The target was a DUF4754 domain-containing protein.

Target sequence: MKKAYAVLINELLQQYHYKKENLNSAIATAEAVRQLSLNDYAFRLSIGMEGLASVARAAGDDVSADALESLVSLCNCGEIPSPVSLEHFSA

Starting antibody Fv, numbered sequentially along its heavy (H:) and light (L:) chains: VH: QITLKESGPTLVKPTQTLTLTCTVSGFRLILYIVNWIRQPPGKALEWLGVIFITNQKIYNAAFMSRLTITKDNSKNQVVLTMNNMDPVDTATYYCARTDLEYFGFFFDYWGQGTLVTVSS VL: DIQMTQSPSSLSASVGDRVTITCKASQDINDYLAWYQQKPGKAPKLLIYDASNRFTGVPDRFSGSGYGTDFTFTISSLQPEDIATYFCQQYNSLPFTFGQGTKLEIK

Here is the predicted structure of the unmutated complex.
Amino acid sequence: MKKAYAVLINELLQQYHYKKENLNSAIATAEAVRQLSLNDYAFRLSIGMEGLASVARAAGDDVSADALESLVSLCNCGEIPSPVSLEHFSA
Amino acid sequence: QITLKESGPTLVKPTQTLTLTCTVSGFRLILYIVNWIRQPPGKALEWLGVIFITNQKIYNAAFMSRLTITKDNSKNQVVLTMNNMDPVDTATYYCARTDLEYFGFFFDYWGQGTLVTVSS
Amino acid sequence: DIQMTQSPSSLSASVGDRVTITCKASQDINDYLAWYQQKPGKAPKLLIYDASNRFTGVPDRFSGSGYGTDFTFTISSLQPEDIATYFCQQYNSLPFTFGQGTKLEIK
């Protein structure tokens, strides 16, 4: 995956984890409301990642598109990763 | 422009099923959640329930035995079904939007409402 | 259920007056409280969320304050277009509940 996509994915993941942390620290949300809100945040994250995969695919970057689609599959299984180091990605 | 609009019958007989449709525009149902709220004449508003982006629902316990909320994202429609209507269910019915990015269940945009009268 | 009690039920004031409406919760709701304006035959409009935050496009004359159980909504200088019913809503606990409303009229 190209570094530009990794940067954008990390921004989406940071937003998700920020929203999760703010919701989990909310004093009064009933557990059912909290859990369904987290499910909605995860779904919004997966839409953002699918959008990036589509952009990569349209640009002919199938390697990045495949990697992004694999992240979408992970997120749809409920496995939301932390933001990753950018040192291992090409420019 | 963000809009919500309720449509359906204005007169329902006791024991019948009410079906109301909320048609939205200016936003996508895959990005925002929708609530149903009613106001009986001369009384406070009552929250009925909510449908989440992922199609999961939470209903007010007082109504949950008679209440179903569904949606069709492609039609921009959220549908309320309430069984076994009674004259005490006479109210103006609203659909209203919540944006979870605010971390709160307040209603940033409302429909104009539709009055439903339940009588013989 | 958390009951929301507004005071007064109705209010008459002159243009330019400072108007204050209160909302009391039967239990601690922290700052999870919103204020709405509703004109006759119209959709409600959100004015204030999280007790004190003005929603987008809401004029500066509208403000809110409070935490816990006692909340205040203020119009600093009443305008003719502010004739409406105002109501509060808590979102601390299910079911979400509303105040009965305060009808505001111009003298």

All structures and outcomes described here were computed, and none was checked by experiment.

## Mutant 1: H:E101K

H:Glu101, in CDR-H3, lay against the target's Lys19 and Arg44 and formed salt bridges with them. Reversing its charge with H:E101K was predicted to diminish binding. The mutant could not be placed reliably on the target, so there were no new contacts to read, but a lysine between these basic residues probably turned attraction into repulsion.

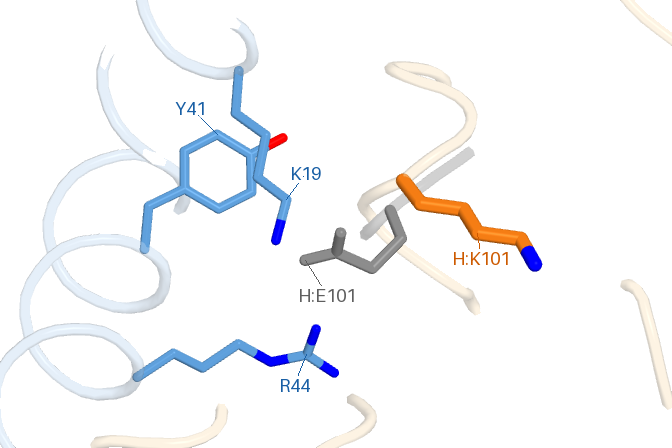
H:E101K is shown with target Lys19, Tyr41 and Arg44, with the old side chain in gray, the new one in orange and the target's residues in blue. The close-ups each come from a single predicted structure, whose polar contacts are dashed; only those that persist from model to model count as bonds in the text.

## Mutant 2: H:I58V, H:L100F and H:F103E

In the starting design, H:Ile58 rested on target Ala32, Val33 and Leu36. H:Leu100 sat against Ser37, Asp40 and Tyr41, with a backbone hydrogen bond to Tyr41, while H:Phe103 covered Tyr18, Lys19, Asn22 and Tyr41. With all three replaced, predicted affinity was far lower, and no dependable binding mode emerged. Lost hydrophobic contact at H:58, crowding at H:100 or a partly buried charge at H:103 could each have contributed.

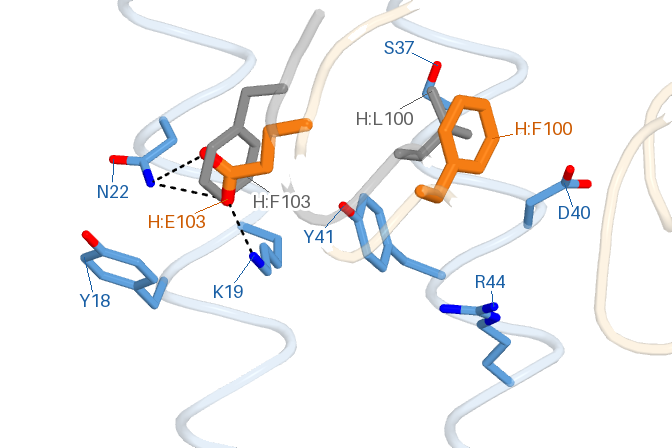
H:F103E and H:L100F are shown among target Tyr18, Lys19, Asn22, Ser37, Asp40, Tyr41 and Arg44.

## Mutant 3: H:I53E, H:E101W and L:N30I

H:Ile53, in CDR-H2, touched target Asp40 and Phe43 and made a backbone hydrogen bond to Asp40. H:Glu101 paired with Lys19 and Arg44, whereas L:Asn30 had no consistent partner. The combination was predicted to destabilize the complex severely, leaving its geometry uncertain. An acid beside target Asp40 and the loss of the charge at H:101 were both plausible causes, though their effects could not be separated.

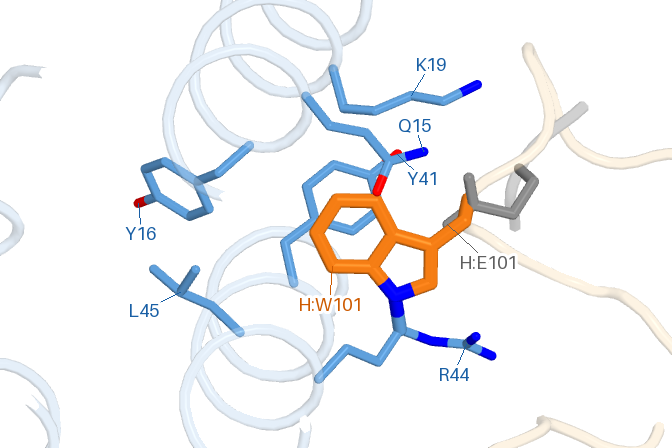
H:E101W is shown near target Gln15, Tyr16, Lys19, Tyr41, Arg44 and Leu45.

## Mutant 4: H:F103L

This replacement removed the aromatic ring that met target Tyr18, Lys19, Asn22 and Tyr41. Predicted affinity was essentially unchanged, and the starting design was kept. The leucine lost Tyr18 but reached the others, suggesting that a smaller hydrophobic group could do the ring's job.

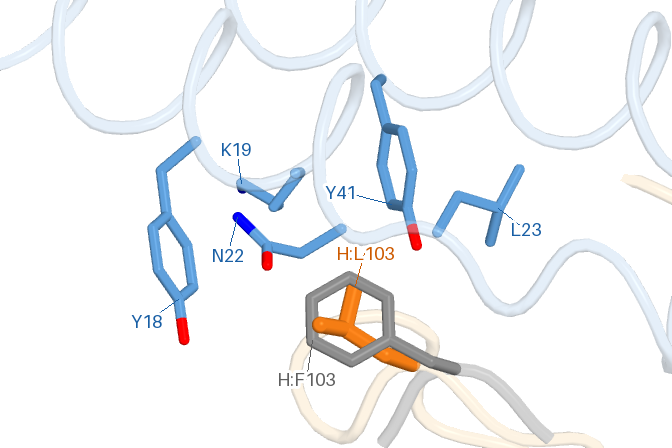
H:F103L is shown with target Tyr18, Lys19, Asn22, Leu23 and Tyr41.

## Mutant 5: L:L94I

L:Leu94, in CDR-L3, covered a small nonpolar patch formed by target Ala30 and Val33. Exchanging it for isoleucine was predicted to leave binding much as it was, and the replacement was not carried forward. The isoleucine touched the same residues, so this patch seemed indifferent to where the side chain branched.

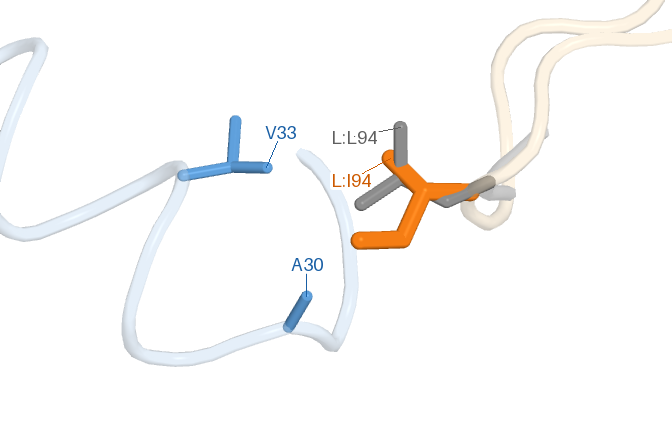
L:L94I is shown beside target Ala30 and Val33.

## Mutant 6: H:L100I

The same exchange was made at H:Leu100, which contacted target Ser37, Asp40 and Tyr41. The modelled complex was about as stable as before, so leucine stayed. Isoleucine touched Ser37, Tyr41 and Arg44, giving up Asp40 and the backbone hydrogen bond to Tyr41.

Elsewhere, H:Asp99 gained a salt bridge to Arg44 and H:Leu31 reached Ile47, while H:Gln56 lost its hydrogen bond to Asn39. H:Glu101 traded its close packing for a backbone hydrogen bond to Lys19. The gains and losses apparently cancelled.

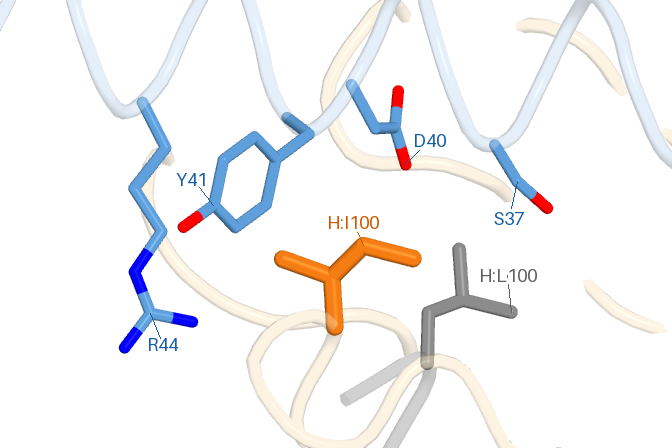
H:L100I is shown with target Ser37, Asp40, Tyr41 and Arg44.

## Mutant 7: H:E101D

Here the acid bridging target Lys19 and Arg44 was shortened by a methylene group. This was predicted to boost binding, and the mutant became the best design so far. H:Asp101 retained the salt bridges and still lay against Lys19, although it no longer packed against Arg44. With no added contact to explain the gain, one possibility was that the shorter side chain held the same charge pairing at a smaller cost in flexibility.

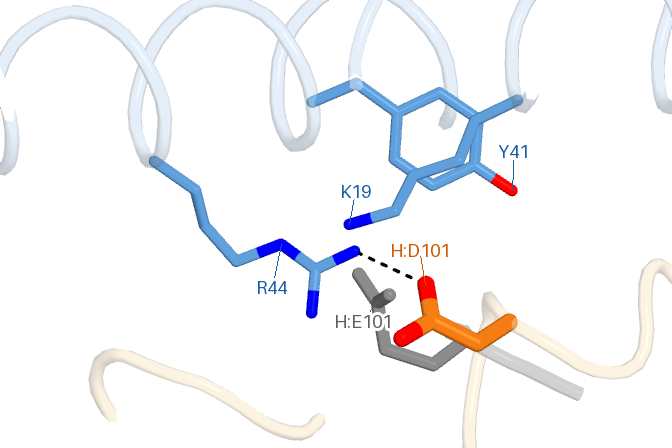
H:E101D is shown with target Lys19, Tyr41 and Arg44.

## Mutant 8: H:F103D

With H:Asp101 in place, H:Phe103 lay on target Lys19, Asn22 and Leu23. Turning it into aspartate lowered predicted affinity. The new acid formed a salt bridge with Lys19 but lost the ring's packing, and H:Asp101 lost its own bridge to that lysine. New backbone hydrogen bonds from H:Leu100 and H:Tyr102 to Lys19 evidently did not compensate. The acids probably competed for the same partner, so hydrophobic contact was surrendered for little return.

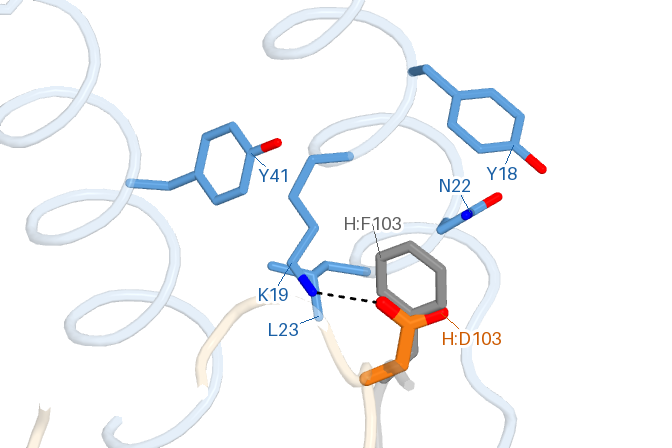
H:F103D is shown among target Tyr18, Lys19, Asn22, Leu23 and Tyr41.

## Mutant 9: H:I53Y

In the best design so far, H:Ile53 nestled against target Asp40, Phe43 and Arg44. A tyrosine there was predicted to diminish binding sharply. No trustworthy arrangement of the complex was found, but the broad, rigid ring may have been too bulky for a position held close to the target helix by a backbone hydrogen bond.

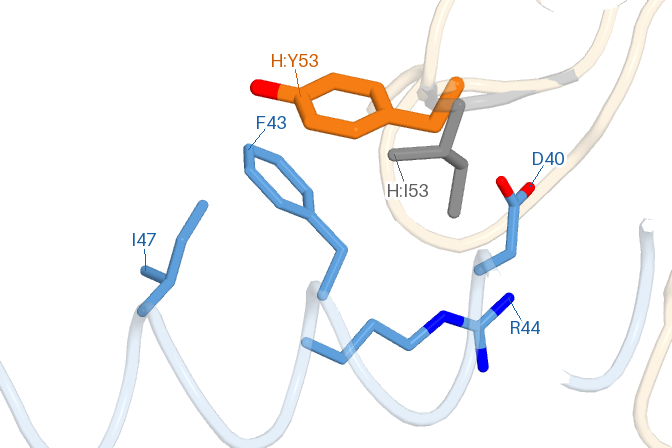
H:I53Y is shown with target Asp40, Phe43, Arg44 and Ile47.

## Mutant 10: H:L100V

Valine took the place of H:Leu100, which sat on target Ser37, Asp40 and Tyr41. Predicted affinity was much lower. Like isoleucine earlier, valine touched Ser37, Tyr41 and Arg44 and lacked the backbone hydrogen bond, while H:Asp99 again paired with Arg44. This time, however, H:Asp101 lost its salt bridge to Lys19, and H:Phe52 lost contact with Ser37.

Since isoleucine had been tolerated, branching near the backbone was unlikely to be the whole cause. Valine's smaller volume may have mattered, though so might the neighbouring H:101, which had changed between the two tests.

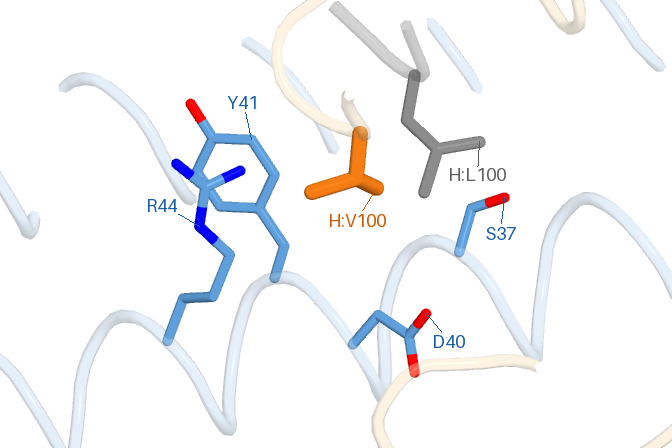
H:L100V is shown beside target Ser37, Asp40, Tyr41 and Arg44.

## Mutant 11: H:I30V, H:I53V and L:S93R

H:Ile30, in CDR-H1, only grazed target Arg44 and Ile47, H:Ile53 contacted Asp40, Phe43 and Arg44, and L:Ser93 made no lasting contact. Together, the replacements were predicted to destabilize the complex. H:Val53 kept its hold on Asp40 but no longer reached Phe43 or Arg44, and H:Leu31 also lost Arg44. H:Val30 brushed Phe43, and L:Arg93 met Thr29. Thinner packing over the target helix was a likely cause, although no single replacement could be blamed.

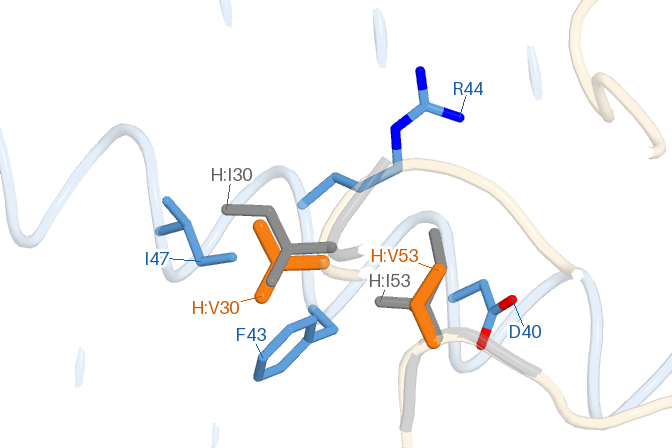
H:I53V and H:I30V are shown with target Asp40, Phe43, Arg44 and Ile47.

## Mutant 12: H:Q56D, H:D101E and H:F103L

H:Gln56 lay on target Leu36 and hydrogen-bonded to Asn39, H:Asp101 bridged Lys19 and Arg44, and H:Phe103 covered Lys19, Asn22 and Leu23. This mutant had lower predicted affinity than the best design so far. H:Asp56 kept Leu36 but lost the hydrogen bond, H:Glu101 kept the salt bridges without packing against Lys19, and H:Leu103 preserved the ring's contacts. H:Leu31 also let go of Arg44, and H:Leu100 of Asp40. Undoing the favorable H:E101D probably accounted for some of the decline, and the missing bond to Asn39 may have added to it.

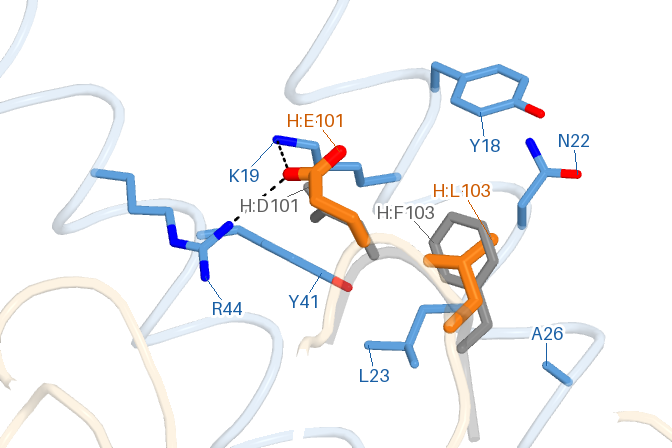
H:F103L and H:D101E are shown among target Tyr18, Lys19, Asn22, Leu23, Tyr41 and Arg44.

## Mutant 13: H:I53M

Methionine replaced H:Ile53 at its site against target Asp40, Phe43 and Arg44. The change was predicted to stabilize the complex and joined H:E101D in the best design so far. H:Met53 kept the same partners and the backbone hydrogen bond to Asp40. H:Ile30 now packed against Phe43 and H:Asp101 gained a backbone hydrogen bond to Lys19, while H:Phe52 lost Ser37 and H:Thr54 lost a hydrogen bond to Asp40. A long, flexible side chain may have followed this surface better than branched isoleucine or rigid tyrosine could.

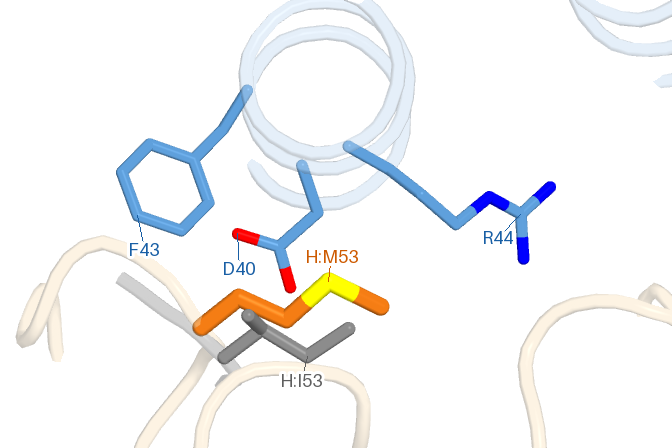
H:I53M is shown with target Asp40, Phe43 and Arg44.

## Mutant 14: L:N30Q

L:Asn30, in CDR-L1, made only glancing contact with Ile27 in a target loop. Lengthening it to glutamine had no appreciable effect on predicted binding, and asparagine was retained. The glutamine found no regular partner, as might be expected of a position at the rim of the interface.

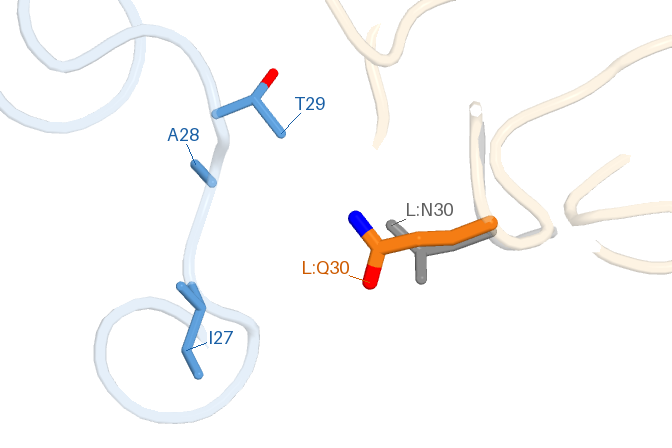
L:N30Q is shown near target Ile27, Ala28 and Thr29.

## Mutant 15: H:N55G, L:Y32Q and L:N92Y

H:Asn55 had no persistent contact with the target. L:Tyr32 lay against target Ile27 and Ala28 and hydrogen-bonded to the Ile27 backbone, while L:Asn92 skimmed Ala28, Thr29 and Ala30. Predicted affinity was higher with the three replacements, and all were kept.

Neither H:Gly55 nor L:Gln32 engaged the target consistently, and L:Tyr92 only brushed the loop from Ile27 to Ala30, so their own contacts did not explain the gain. Elsewhere, H:Ile30 gained packing against Ile47, and H:Thr54 against Asn39. Glycine might have let CDR-H2 settle more comfortably, but none of these replacements was tested alone.

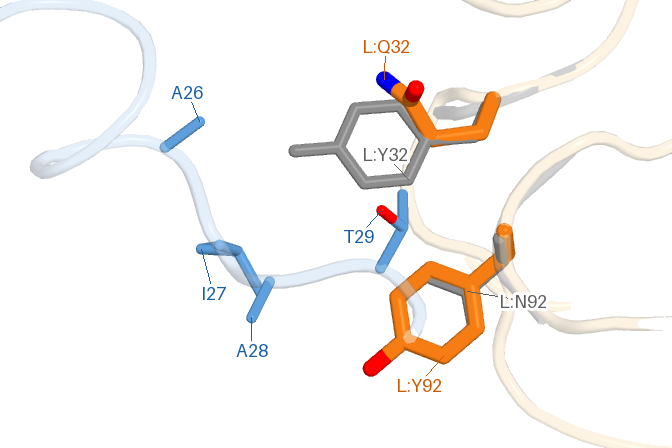
L:Y32Q and L:N92Y are shown with target Ala26, Ile27, Ala28 and Thr29.

## The final design and what the target wanted

The best design overall was mutant 15, which carried H:I53M, H:N55G, H:E101D, L:Y32Q and L:N92Y. Its predicted affinity was far higher than that of the starting design, although confidence in the modelled interface was only moderate.

Final sequence: VH: QITLKESGPTLVKPTQTLTLTCTVSGFRLILYIVNWIRQPPGKALEWLGVIFMTGQKIYNAAFMSRLTITKDNSKNQVVLTMNNMDPVDTATYYCARTDLDYFGFFFDYWGQGTLVTVSS VL: DIQMTQSPSSLSASVGDRVTITCKASQDINDQLAWYQQKPGKAPKLLIYDASNRFTGVPDRFSGSGYGTDFTFTISSLQPEDIATYFCQQYYSLPFTFGQGTKLEIK

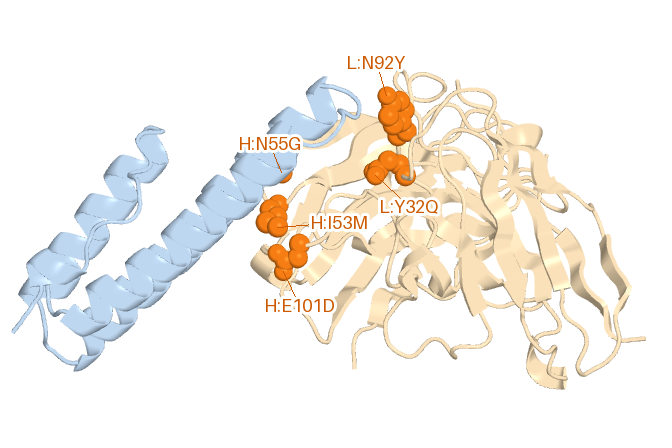
The whole final complex is shown with the target in pale blue, the binder in pale orange and the side chains that differ from the start as orange spheres.

The predictions favored an interface carried by CDR-H2 and CDR-H3 against the target's helices. They called for an acid at H:101 to pair with target Lys19 and Arg44, with aspartate preferred to glutamate. Hydrophobic side chains suited the other key positions: methionine at H:53 against Asp40, Phe43 and Arg44, leucine or isoleucine at H:100 against Ser37 and Tyr41, and phenylalanine or leucine at H:103 against Lys19 and Asn22. Around these, H:Phe52, H:Ile58, H:Phe105 and L:Leu94 covered the nonpolar stretch from target Ala30 to Leu36, and H:Gln56 supplied a hydrogen bond to Asn39.

The clearest things to avoid, by these predictions, were a positive charge at H:101, an extra acid at H:103, a bulky aromatic ring at H:53 and shrinking H:100 to valine.